# Shaping a nanobody against ClpS

ClpS is a bacterial adapter protein that delivers substrates to the ATP-dependent Clp protease. The site considered here combines a loop carrying acidic residues with neighboring helices that offer hydrophobic side chains and histidines.

Target sequence: MSEVASQKQSATRTRKKSKTGEPSLYKVILLNDDYTTFDFVVSVLTGIFGKSVPEAVTITADVHHKGSGICGVFTRDIAETKVDMVTQSSKKAGFPLRCTIEKA

Starting nanobody: DVQLVESGGGLVQAGGSLRLSCAASGFTFSSYFMYWGRQAPGKGREWVSGIYKGEGGAYYADSVKGRFTISRDNAKNTLYLQMNNLKPEDTALYYCARALTVSLGGSYWGQGTQVTVSS

Every effect on binding described here is a structure prediction model's presumably sensible guess, with neither structures nor outcomes measured. Each round made substitutions in the best design so far, called the template. Numbering runs sequentially along each chain, rather than following an antibody scheme.

## Round 1: S31T

Ser31, in the binder's CDR1 loop, had no steady contact with ClpS. The predicted effect of threonine was neutral, and the template stayed. The variant could not be placed reliably, leaving the extra methyl group's role uncertain.

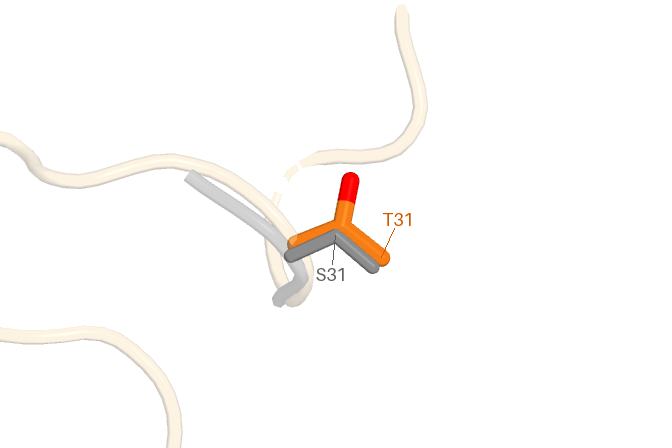
S31T, with the old side chain gray and the new one orange; target residues, blue in close-ups, are too distant to appear. Dashes in these pictures mark polar contacts in a single prediction; the text goes by what most predictions agree on, which may be fewer bonds.

## Round 2: G57A and S107D

Binder Gly57 in CDR2 had no steady partner, while Ser107 in CDR3 only grazed target His64. Together, the substitutions had a strongly positive predicted effect and entered the template.

Ala57 rested against target Val53 and Pro54. Asp107 packed against and hydrogen-bonded to target His64, which lost its bonds to binder Tyr35 and the Thr101 backbone. Added hydrophobic contact, a better histidine partner or both could explain the gain.

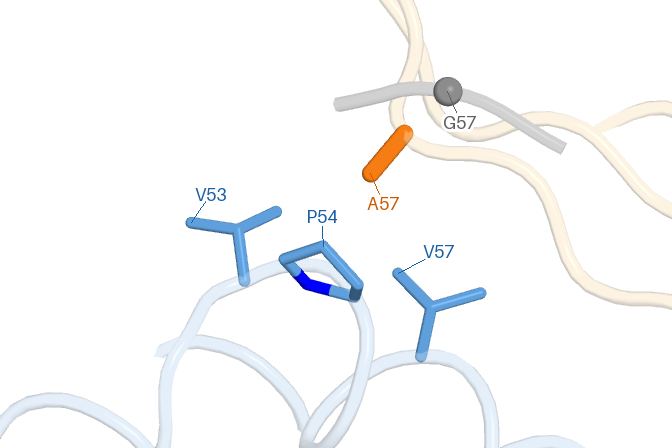
G57A beside target Val53, Pro54 and Val57.

## Round 3: T101W

Tryptophan replaced CDR3's Thr101, which lay against target Asp34 and Tyr35. The predicted effect was negative. Trp101 kept those neighbors, reached target Thr37 and added hydrogen bonds, so the contacts do not readily explain the decline.

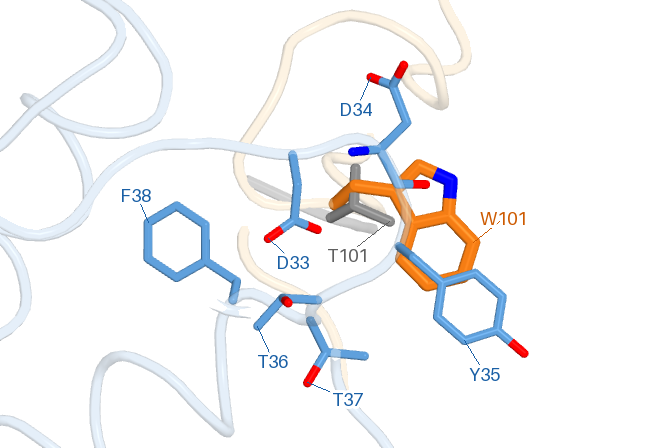
T101W along the target stretch from Asp33 to Phe38.

## Round 4: S103R

Binder Ser103 touched and hydrogen-bonded to target Asp34. Arginine here had a negative predicted effect. It formed a salt bridge with that aspartate, but binder Val102 lost its packing against target Thr36, suggesting that the long side chain disturbed the loop's fit.

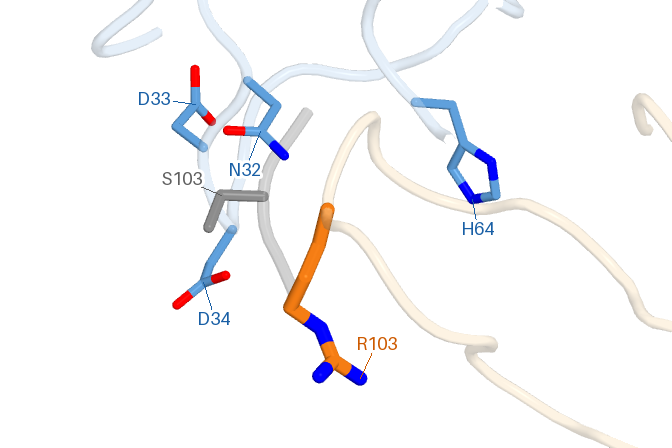
S103R with target Asn32, Asp33, Asp34 and His64.

## Round 5: F33Y and V102N

Binder Phe33 contacted target Phe38. Binder Val102 nestled among target Asn32, Thr36, Val41 and Val63, sharing a backbone hydrogen bond with Thr36. For this pair, the predicted effect was strongly negative, and no reliable pose emerged. Both substitutions added polarity at largely nonpolar contacts, and either could have been responsible.

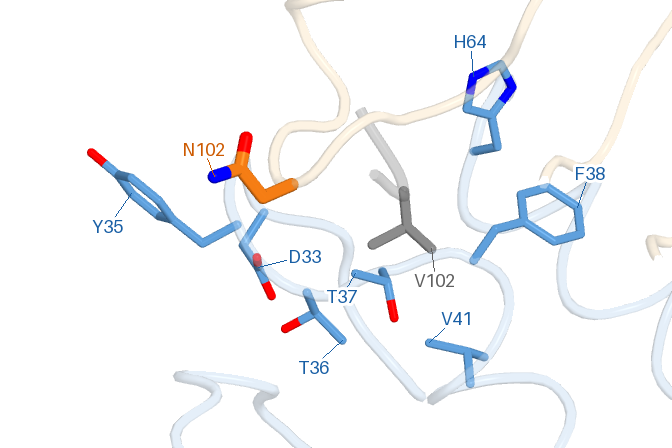
V102N overlaid on the template's pose, near target Thr36, Phe38, Val41 and His64.

## Round 6: K53Y

CDR2's Lys53 lay against target Asp39 and formed a salt bridge with it. With tyrosine, the predicted effect was strongly negative. The complex became uncertain, plausibly because a neutral ring could not replace the charge pairing.

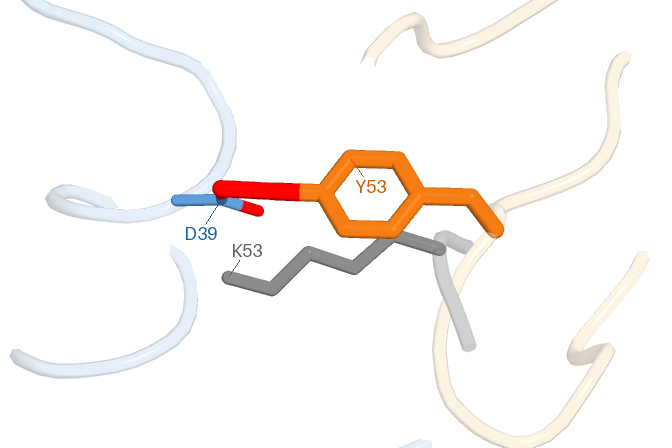
K53Y beside target Asp39.

## Round 7: Y35N and Y52K

The binder's Tyr35 leaned on target His64, while its Tyr52 touched target Asp39, Val42 and Val57 and hydrogen-bonded to the aspartate. Replacing both had a strongly negative predicted effect. No dependable pose remained. Losing aromatic surface probably mattered, though the two substitutions cannot be separated.

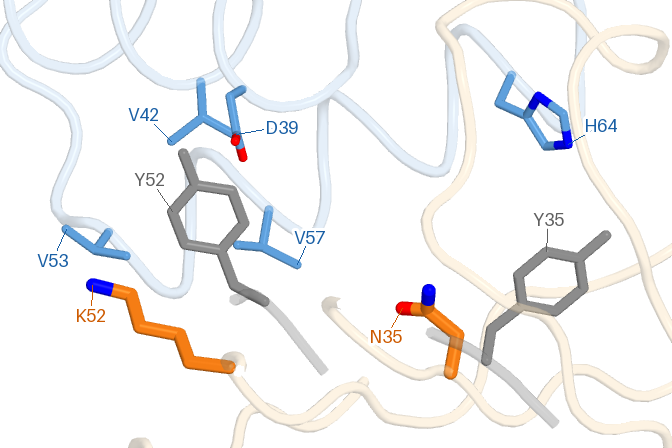
Y52K and Y35N with target Asp39, Val42, Val53, Val57 and His64.

## Round 8: K53P

Proline took the place of binder Lys53, the partner of target Asp39. The predicted effect was strongly negative, with no trustworthy placement. Besides removing the charge, proline restricts the backbone and may have distorted CDR2.

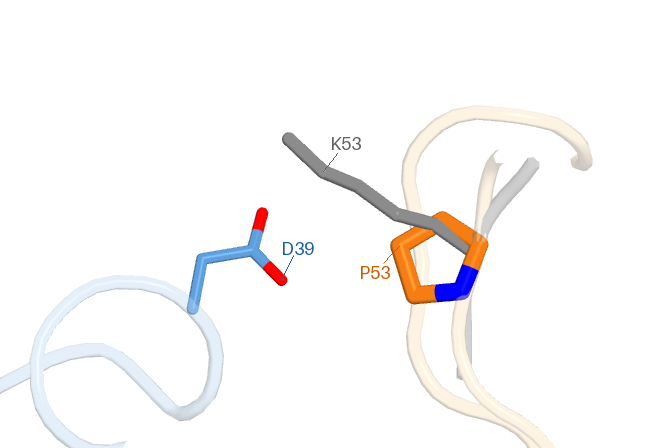
K53P overlaid on the template's pose, beside target Asp39.

## Round 9: G54S

Gly54 in the binder's CDR2 made no consistent target contact. Serine had a positive predicted effect and was carried forward. It found no steady partner either, so contacts do not explain the gain, although serine may have made the loop less flexible.

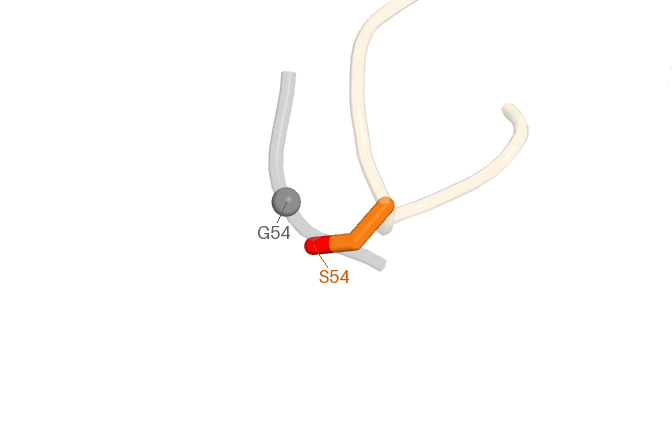
G54S, with no target residue near enough to draw.

## Round 10: S103R

Arginine was tried again in the updated template, where Ser103 hydrogen-bonded to target Asp34 and, backbone to backbone, to target Asp33. This time the predicted effect was strongly negative. The salt bridge to Asp34 formed, but the backbone bond disappeared. Close fit seemed to matter more here than complementary charge.

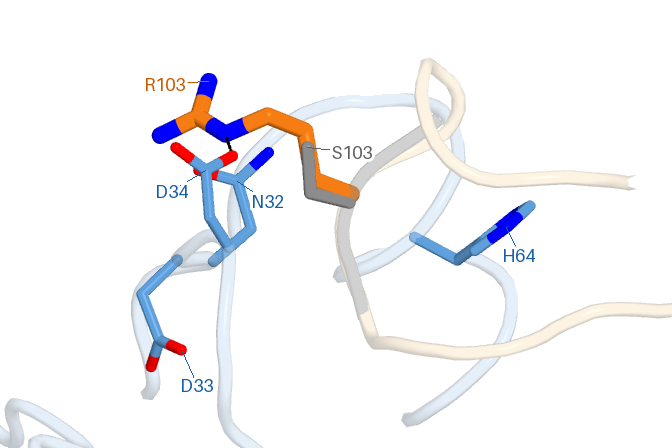
S103R near target Asn32, Asp33, Asp34 and His64.

## Round 11: S31T and S54D

Binder Ser31 brushed target Asp39, and binder Ser54 had no steady partner. The predicted effect was neutral, so both serines stayed. Thr31 remained marginal and Asp54 made no lasting contact, consistent with some tolerance at the edge of the interface.

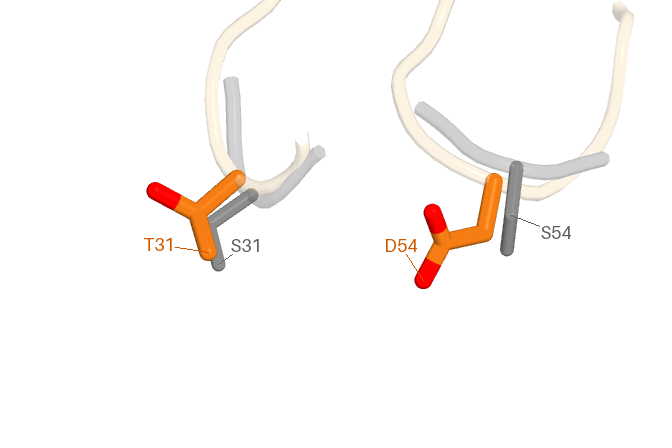
S31T and S54D, with no target residue within drawing range.

## Round 12: L104S

CDR3's Leu104 rested against target His64 and His65. Shrinking it to serine was neutral in predicted effect, and the template kept leucine. Ser104 retained only the His64 contact, while binder Tyr35 shifted to His65 and the binder's Thr101 backbone bonded to His64. These adjustments may have offset the lost packing.

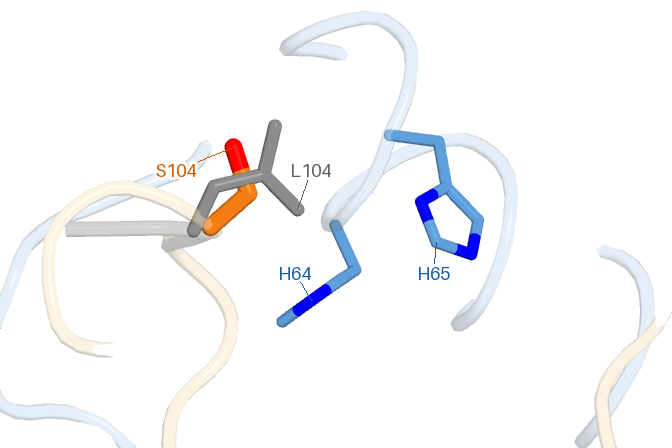
L104S beside target His64 and His65.

## Round 13: Y52W and K53G

Binder Tyr52 touched target Phe38, Val42 and Val57 and hydrogen-bonded to target Asp39, which also paired with binder Lys53. A strongly negative predicted effect followed, and the pose was unresolved. Removing both the hydroxyl and the charge that served Asp39 is a likely reason, though tryptophan's bulk may have contributed.

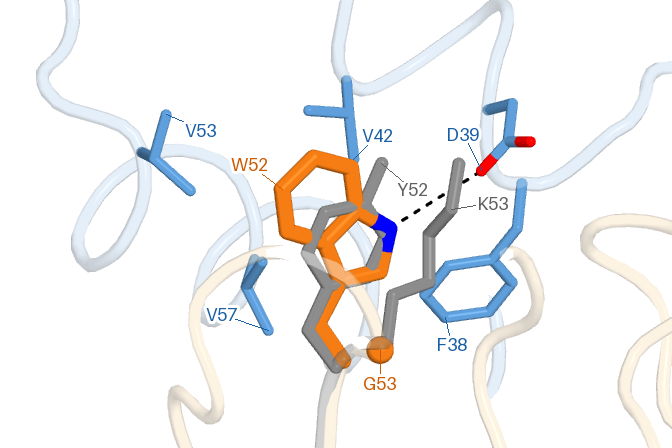
Y52W and K53G with target Phe38, Asp39, Val42, Val53 and Val57.

## Round 14: F33P and S103D

Binder Phe33 met target Phe38, while binder Ser103 bonded to target Asp33 and Asp34. The combined predicted effect was strongly negative, leaving no credible pose. Proline removed an aromatic contact and aspartate brought negative charge toward an acidic loop, so either could have hurt.

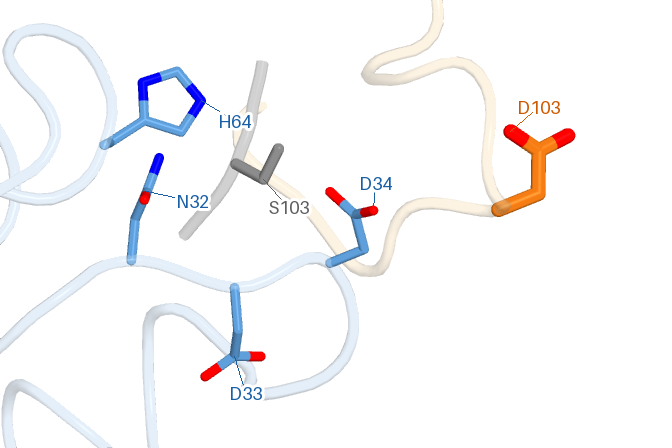
S103D overlaid on the template's pose, with target Asn32, Asp33, Asp34 and His64.

## Round 15: T101S

This substitution trimmed a methyl group from binder Thr101, which touched target Asp34 and Tyr35. Its predicted effect was negative. Ser101 kept the tyrosine contact but traded packing against Asp34 for a hydrogen bond to its backbone. With tryptophan also disfavored, threonine's compact, branched shape appeared to suit this position.

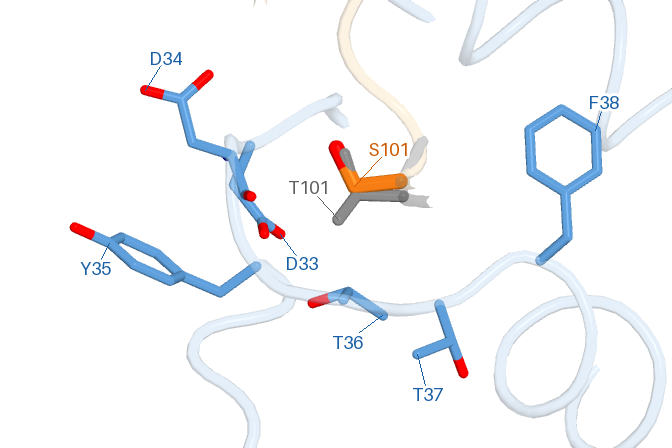
T101S alongside target residues Asp33 through Phe38.

## Round 16: K53T

Threonine replaced binder Lys53, still salt-bridged to target Asp39. The predicted effect came out negative. Short and uncharged, Thr53 made no steady target contact. Every replacement tried here removed the positive charge and fared worse, suggesting that the salt bridge mattered.

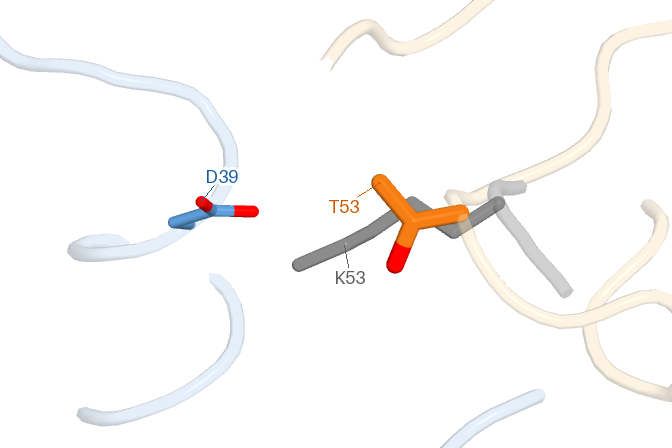
K53T near target Asp39.

## Round 17: G105R

CDR3's Gly105 had no regular contact with ClpS. The predicted effect of arginine was positive, and it joined the template. Arg105 packed against target Asp34 and formed a salt bridge. Unlike arginine at position 103, it supplied this charge while leaving binder Ser103 in place, which probably explains the difference.

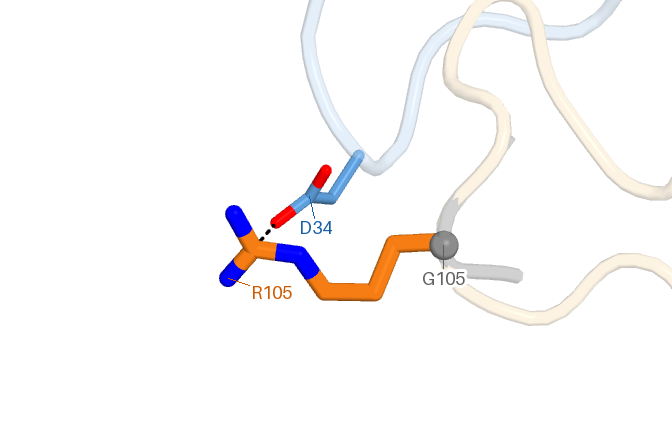
G105R beside target Asp34.

## Round 18: S103I

Isoleucine replaced binder Ser103, which bonded to target Asp34 and the Asp33 backbone. The predicted effect was strongly negative. Ile103 touched both aspartates but made neither hydrogen bond, and binder Arg105 lost its packing against Asp34. A branched hydrocarbon seemed poorly suited to this polar spot.

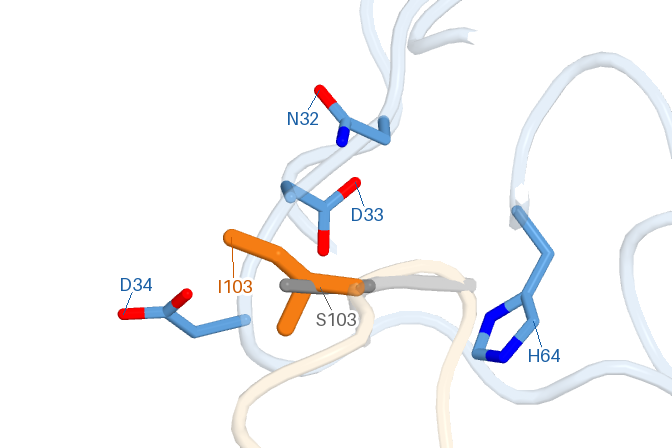
S103I with target Asn32, Asp33, Asp34 and His64.

## Round 19: S31T and D107S

Binder Ser31 skimmed target Asp39, and binder Asp107 hydrogen-bonded to target His64. Changing both produced a strongly negative predicted effect. Thr31 had no steady contact, while Ser107 still bonded to His64, as did binder Tyr35 and the Thr101 backbone, so the contacts offer no simple explanation. Because S31T had been neutral earlier, losing the carboxylate is the likelier cause, though D107S was never tested alone.

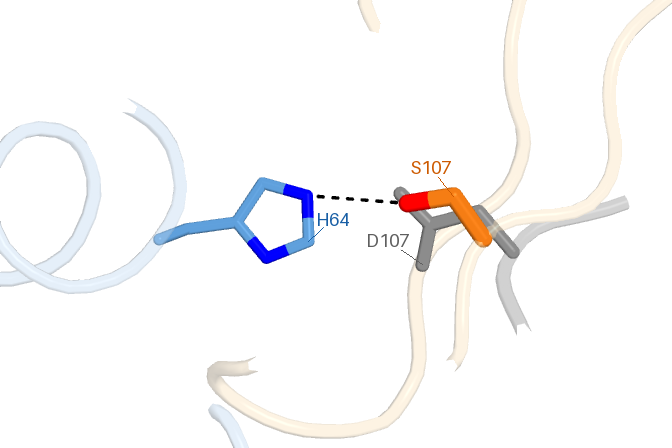
D107S beside target His64.

## What ClpS wants from a binder

The best design came from round 17 and carried G54S, G57A, G105R and D107 from the S107D substitution. Its predicted interface was confident, and the overall predicted effect relative to the start was strongly positive.

Final nanobody: DVQLVESGGGLVQAGGSLRLSCAASGFTFSSYFMYWGRQAPGKGREWVSGIYKSEGAAYYADSVKGRFTISRDNAKNTLYLQMNNLKPEDTALYYCARALTVSLRGDYWGQGTQVTVSS

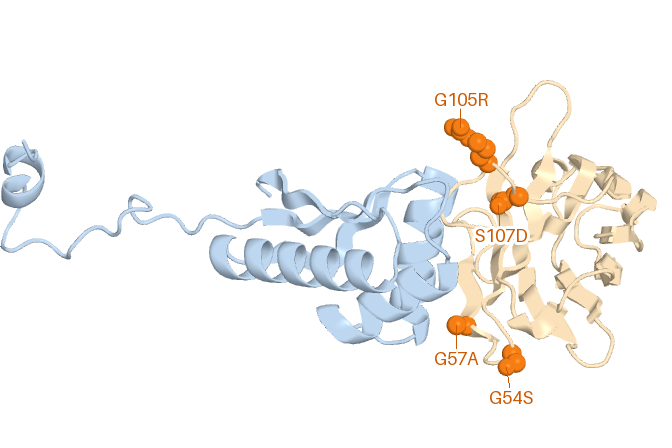
The final complex, with the target pale blue, the binder pale orange and side chains that differ from the start as orange spheres.

Along the target's acidic loop, the predictions favor a close-fitting CDR3: threonine at 101, a hydrophobic valine at 102 and a small, hydrogen-bonding serine at 103. Positive charge for target Asp34 is best supplied from position 105, and aspartate at 107 appears to suit target His64.

On the helices, they favor keeping binder Lys53 opposite target Asp39, along with the binder's aromatic Phe33, Tyr35 and Tyr52, although those rings were changed only in paired substitutions. Binder Trp47 and Tyr59, never varied, also contacted target Ala61 and His65. Binder Ala57 offered a small hydrophobic contact, and Ser54 was preferred to glycine, while positions 31 and 104 tolerated the changes tried on their own.

The predictions argue against removing the charge at 53, resizing 101, enlarging 103 or making the hydrophobic contacts more polar. An added contact was not enough by itself: the same kind of salt bridge accompanied a predicted gain at 105 and a loss at 103.